Engineer: A phenylalanine on one of the target's strands stands out at this site, among aliphatic side chains, prolines and aspartates. The target is a DUF7448 domain-containing protein from Nocardiaceae, possibly just one domain of it.

Target sequence: MDEPINSLVGKTIKNIYMSDEYLKFDTDQGEVSFSVYGDCCSHSYFYDFIGVDKLLNNGPVVSAREVELKESDPRGVVPEHEHEYEYESIKVYGYEIVTEDPNFGPVTTVFSFRNSSNGYYGGELESCSEAPVGLKQITKDVLSPDDLEQVIIEI

Starting sequence of the 80-residue minibinder: MDFDYAELAKSMSSSGNAYSAIQILVASIVRNARTRKGYTDEQFDADVAELRDGMLEVQPPEYHEKIEALIDEFIASMLQ

Folding the sequences together gives this model.
């Protein structure tokens, strides 16, 4: 078991909480949480989470792993208009969680985090013993961090 | 970047679950609609049509109605 995310295998996910820095799973076997770190002069942040309904409604996780996101994978490509400055390098780290669905068989839930740097750095997903309070509970797919905001704009 | 959604649909559904492939690719198309300047309704419809065509090319005909329904349901859910 070389990857932190593999700790989800065999556990049934009850609730998911997410922020830009933390990911918390309430499971039938307790909390399993993660954080993202950026090397030195970089910034890591969780980005999307697709397949939330199936993960919350199926049985135990069958597998969970990091995946290489190649240039042809839409999950791993960051369009130029999303870069904030010239020479920004954004790396995308992808993860797949598989559960068995009674109707569709093995279905895959995916999430990613991004690491922004000058190109010489990267990020890492790490286990976290206790995630902070106040994380947003997600019950629907998160297509980008905008879906995590609960700000009343008028105020 | 423009994706070839027909080829992605075929490759992803061949190497994995069709339900998951549809969900992931619809999310990509909706994300374009949210974030990409100049992304028109016509491009959205074209990308969805490419996804549909790619899925139907490799999936048995008895699943075609279910595939089309899933595409519509994911679009509706993600555009909320």

Analyst: That residue is target Phe104, and the binder meets the site mainly through its second helix. All structures and binding outcomes here are computed, not measured.

Engineer: Could Tyr19Glu, in that helix, weaken the interaction with the target?

Analyst: Yes, it likely weakens it greatly. The tyrosine rests against target Lys54, Phe104 and Val107. Glutamate forms a salt bridge with Lys54 but leaves the other two, so the charge pair apparently cannot replace the ring's hydrophobic packing.

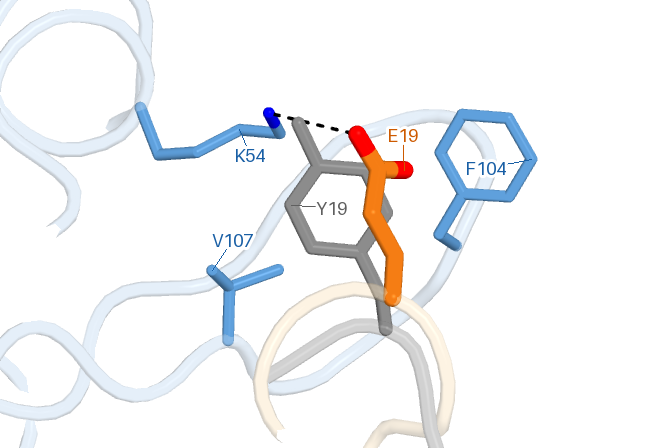
Tyr19Glu beside target Lys54, Phe104 and Val107, with the old side chain gray, the new one orange and target residues blue. The close-ups each come from a single predicted structure, whose polar contacts are dashed; the text goes by what most predictions agree on, which may be fewer bonds.

Engineer: Suppose Phe3Leu, Gln23Lys, Arg34Phe and Leu70Asp were introduced into the binder. What would happen to its binding?

Analyst: It would probably weaken sharply. Binder Leu3 still covers target Pro74 and Val77, and the new lysine pairs with target Asp53 and Asp141. However, binder Phe34 gives up arginine's salt bridge to target Asp147. That loss may matter, though no change is tested alone.

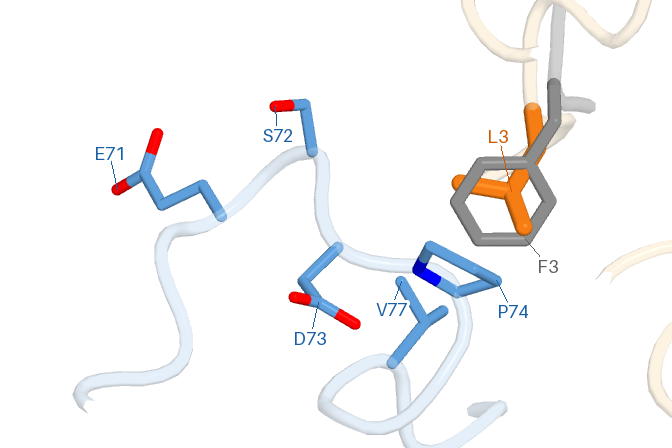
Phe3Leu near target Ser72, Pro74 and Val77.

Engineer: How does Phe3Glu with Leu8Gln, Ile24Asp and Arg31Trp look for binding?

Analyst: Very poor; predicted binding deteriorates badly. Polar groups replace the binder's hydrophobic contacts with target Pro74, Val77 and Val110, although the new aspartate pairs with target Arg75. Tryptophan reaches target Tyr47, Pro74 and Pro79 but sacrifices the salt bridge to target Asp48. Either kind of loss could contribute.

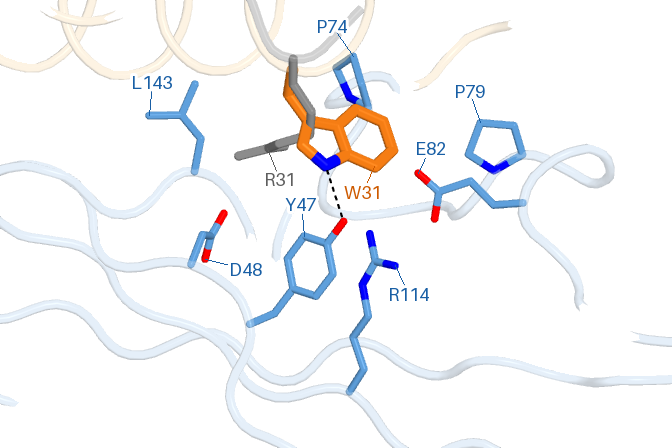
Arg31Trp among target Tyr47, Asp48, Pro74, Pro79 and Leu143.

Engineer: Could Ser20Pro weaken the interaction?

Analyst: Yes, a large drop is expected. This second-helix serine hydrogen bonds to the backbone of target Thr108. Proline still touches that residue but cannot donate a hydrogen bond, and it may distort the helix: binder Gln23 also loses target Asp141, and binder Ile24 loses target Val110.

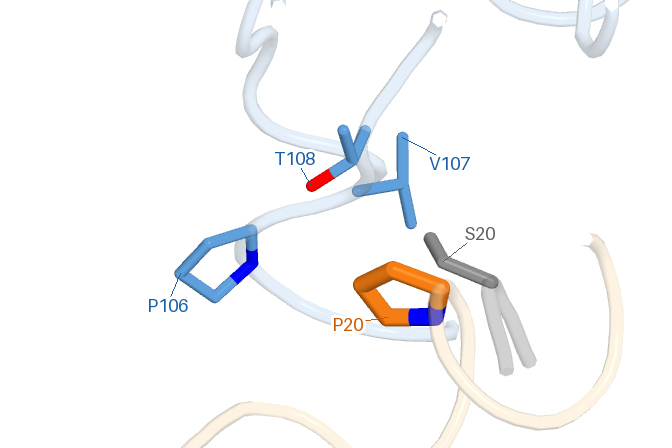
Ser20Pro beside target Pro106, Val107 and Thr108.

Engineer: Suppose Gly16Met went into the loop before that helix. What would happen?

Analyst: Binding would likely improve. Glycine has no stable contact, while methionine only grazes target Arg75, Glu96 and Thr108, so the contacts do little to explain the gain. This variant becomes the parent sequence.

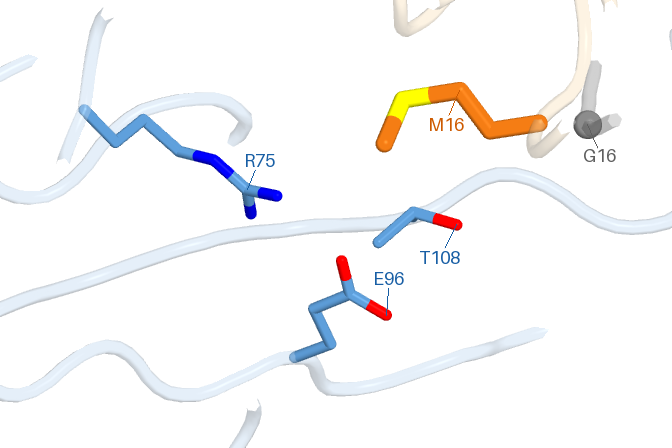
Gly16Met near target Arg75, Glu96 and Thr108.

Engineer: How does Met16Gly with Asn17Asp, Ile24Leu and Ala76Glu look?

Analyst: Poor; modelled binding deteriorates. Reverting to glycine undoes the previous gain's only change, and binder Asp17 loses asparagine's hydrogen bond to the backbone of target Phe104, plausibly because it lacks the amide donor. Binder Leu24 trades target Arg75 for Ile50, while binder Glu76 stays clear of the target.

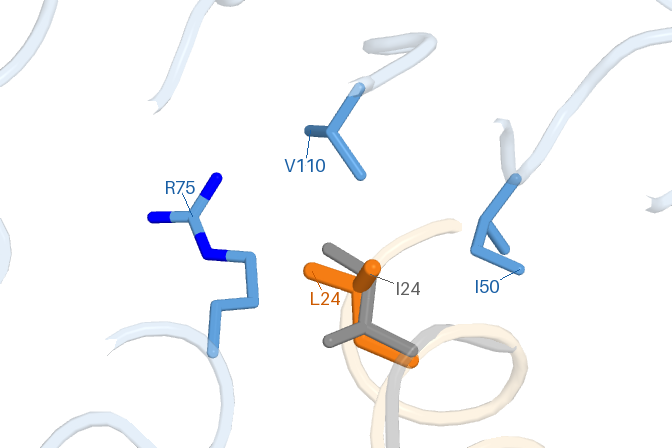
Ile24Leu among target Ile50, Arg75 and Val110.

Engineer: Could Asn17Phe, Ser20Tyr, Ala27Ile and Met78Leu together weaken the interaction?

Analyst: Yes, probably severely. No reliable bound arrangement emerges, so the new contacts are unknown. Rings replace small polar residues that bond to target backbone, and isoleucine adds bulk facing target Ile50. Crowding is a reasonable guess.

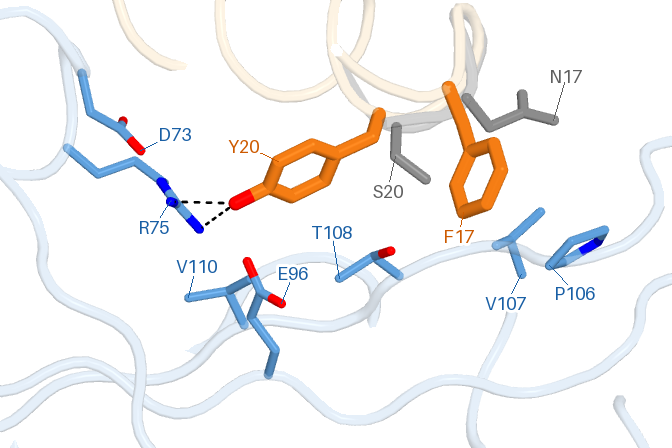
Ser20Tyr and Asn17Phe with target Arg75, Pro106, Val107 and Thr108.

Engineer: Suppose the binder took Met1Gln, Thr35His, Ile67Val and Asp72Ala. What then?

Analyst: Binding would likely improve. At the end of the second helix, threonine's hydrogen bond to target His81 gives way to histidine packing and hydrogen bonding with target Ser144. The other changed positions make no lasting contact before or after, though binder Phe3 gains target Ser72. Histidine is a plausible contributor, but its effect is not isolated. All four changes join the parent sequence.

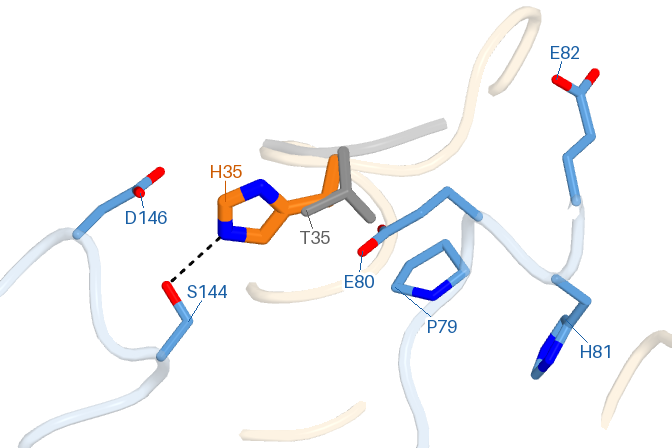
Thr35His near target His81, Ser144 and Asp146.

Engineer: How does Asn17Ile with Gln23Tyr, Arg31Phe and Arg36Ile look?

Analyst: Very poor; computed binding falls steeply. Binder Ile17 and Phe31 find nonpolar contacts but forfeit hydrogen bonds to target backbone and the salt bridge to target Asp48. Binder Tyr23 keeps its bond to target Asp141 but loses the one the parent sequence makes to Asp53. Packing seems a poor substitute for this polar network.

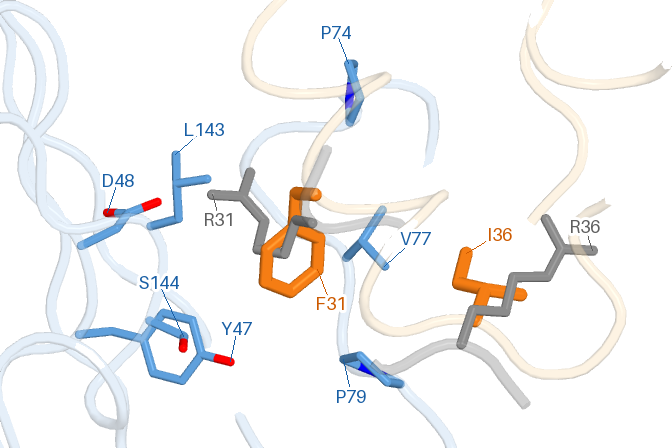
Arg31Phe and Arg36Ile near target Tyr47, Asp48, Pro79 and Leu143.

Engineer: Could Tyr19Asn, Gln23Gly, Leu25Val and Arg36Asn weaken the interaction?

Analyst: Yes, likely by a wide margin. Binder Asn19 touches only target Phe104, leaving Asp53, Lys54 and Val107. Glycine removes glutamine's bonds to target Asp53 and Asp141, barely reaches target Ile50, and generally destabilizes helices. Together, the shorter residues probably leave this patch underfilled.

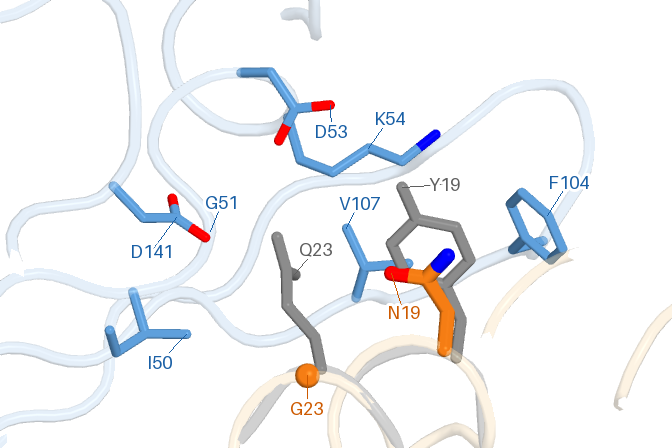
Tyr19Asn and Gln23Gly with target Ile50, Asp53, Lys54, Phe104, Val107 and Asp141.

Engineer: Suppose Phe3Leu, Arg31Gln, Asn32Tyr and Leu70Phe were introduced. What would happen?

Analyst: Binding would probably weaken. Binder Gln31 still hydrogen bonds to target Asp48 and the Leu143 backbone, but without a charge pair. Binder Leu3 keeps only Val77 of the target loop that phenylalanine covers. The new tyrosine and phenylalanine settle against target Pro79 and Phe104 respectively, apparently without compensating.

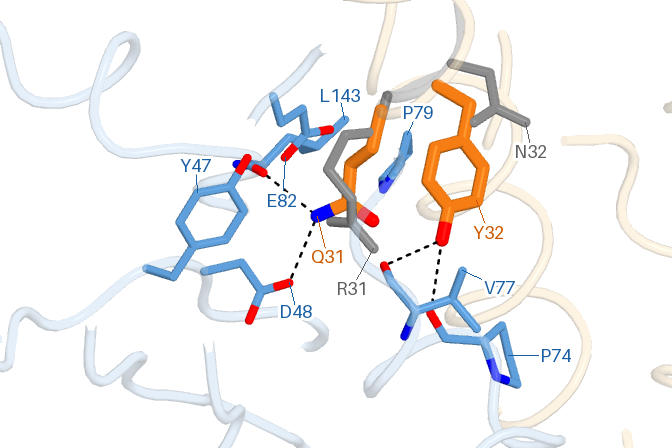
Arg31Gln and Asn32Tyr near target Asp48, Pro79 and Leu143.

Engineer: How does Phe3Leu with Tyr19Phe, Ser20Asp and Arg31Glu look?

Analyst: Very poor; binding is predicted to deteriorate greatly. Glutamate loses target Asp48, which should repel it, and bonds to target Tyr47 instead. Binder Phe19 keeps its packing but lacks the hydroxyl that reaches target Asp53 in the parent sequence. Binder Asp20 still bonds to target Thr108, while the leucine only skims target Pro74. Charge reversal is one suspect among several.

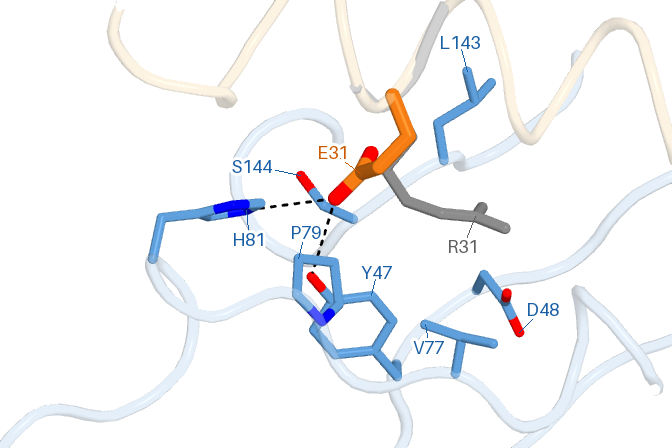
Arg31Glu near target Tyr47, Asp48, His81 and Leu143.

Engineer: Could Leu8Phe, Asn17Leu, Ser28Thr and Arg34Glu weaken the interaction?

Analyst: Yes, a steep decline is likely. In the binder's first helix, Phe8 keeps leucine's contact with target Pro74, but binder Thr28 loses its own. Binder Leu17 gives up asparagine's backbone bonds. Binder Glu34 loses target Leu143 and Asp147, perhaps repelled by the aspartate.

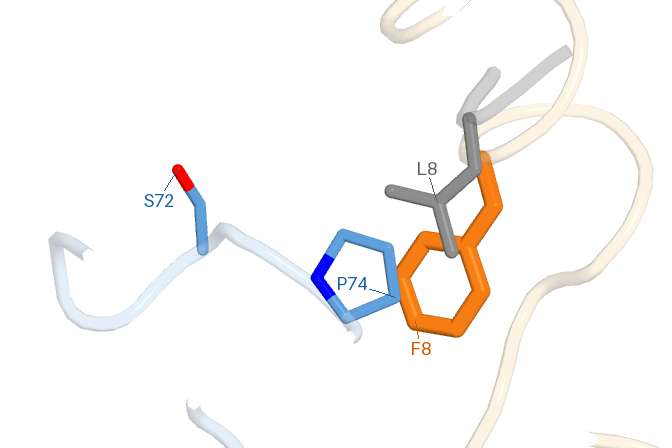
Leu8Phe beside target Ser72 and Pro74.

Engineer: Suppose Gln1Tyr, Ser20Ala, Leu25Phe and Arg31Lys went in. What would happen?

Analyst: Binding would probably weaken greatly. Lysine preserves the salt bridge to target Asp48 but not arginine's bonds to the backbone of target Pro74 and Leu143. Alanine loses the bond to target Thr108. The new rings add packing on target Pro74, Val77 and Pro79, which seems not to repay those losses.

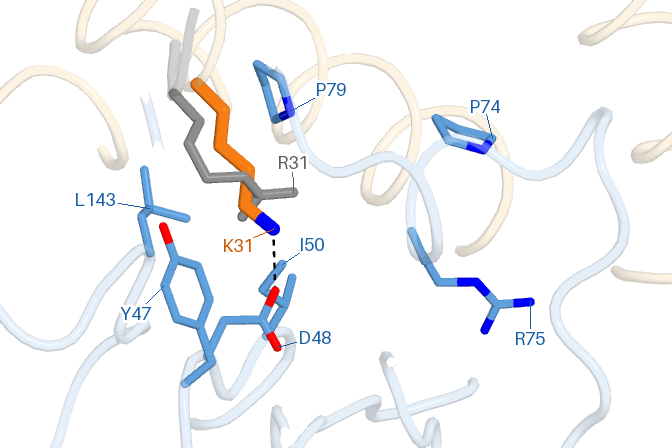
Arg31Lys among target Asp48, Pro74 and Leu143.

Engineer: How does His35Tyr look?

Analyst: Unremarkable, with predicted binding about unchanged. Tyrosine keeps histidine's packing and hydrogen bonding with target Ser144 and extends both to target Asp146. Either polar ring seems to fit, and the parent sequence keeps histidine.

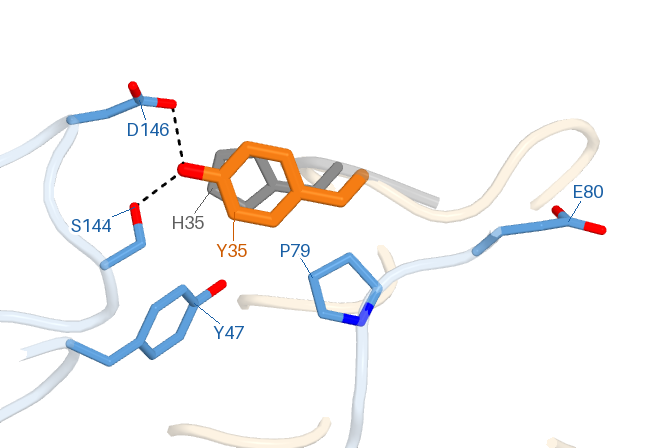
His35Tyr beside target Ser144 and Asp146.

Engineer: Could Ala27Arg weaken the interaction?

Analyst: Yes, it likely weakens it greatly. Alanine sits against target Ile50, midway along the binder's second helix. Arginine also reaches target Asp48 and the Leu143 backbone, but binder Arg31 loses its own bond to that backbone and comes near the like charge of target Arg114. Binder Val30 loses Leu143 too. The newcomer seems to compete with its neighbours.

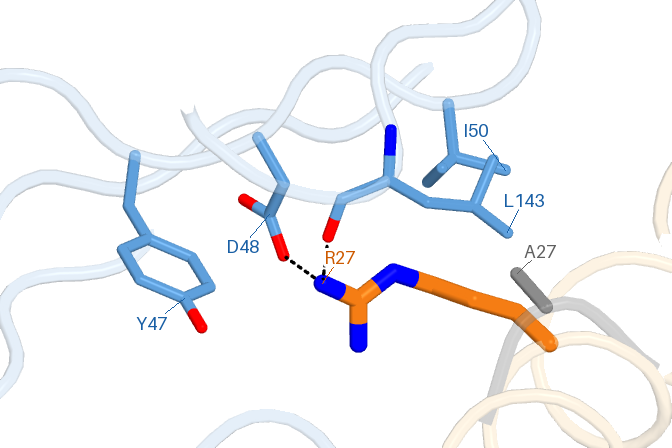
Ala27Arg among target Asp48, Ile50 and Leu143.

Engineer: Which design comes out best overall?

Analyst: The one carrying Met1Gln, Gly16Met, Thr35His, Ile67Val and Asp72Ala. It is predicted to bind far better than the start, with a confidently modelled interface.

Its sequence is: QDFDYAELAKSMSSSMNAYSAIQILVASIVRNARHRKGYTDEQFDADVAELRDGMLEVQPPEYHEKVEALIAEFIASMLQ

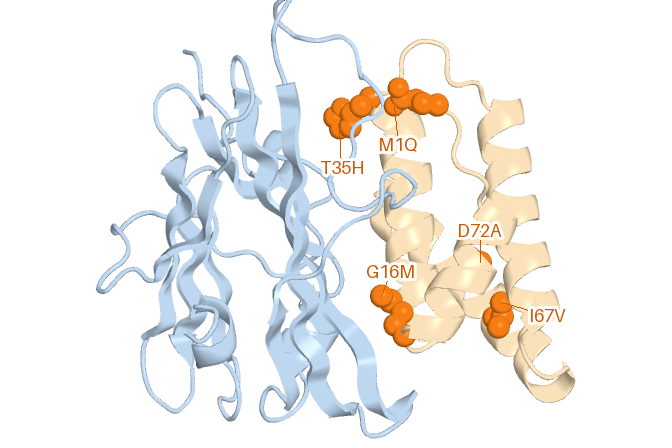
The final complex, with the target pale blue, the binder pale orange and side chains that differ from the start as orange spheres.

Engineer: What does this target want from a binder?

Analyst: The predictions favor a helix that mixes close packing with well-placed hydrogen bond donors. Single changes support binder Tyr19 against target Lys54, Phe104 and Val107, serine over proline at binder position 20, a small residue at 27 facing target Ile50, and methionine over glycine at 16. Histidine and tyrosine serve about equally at 35.

Combined changes suggest, less certainly, keeping binder Arg31 and Arg34 for target Asp48 and Asp147, binder Asn17 for the target backbone, and binder Gln23 for target Asp53 and Asp141. Hydrophobic binder residues complete the interface: Phe3 and Leu8 on target Pro74, Ile24 on target Val110, and Val30 and Met78 on target Leu143.

The predictions argue against acidic residues facing the target's aspartates, trading backbone hydrogen bonds for bulk, and adding salt bridges at the expense of existing packing.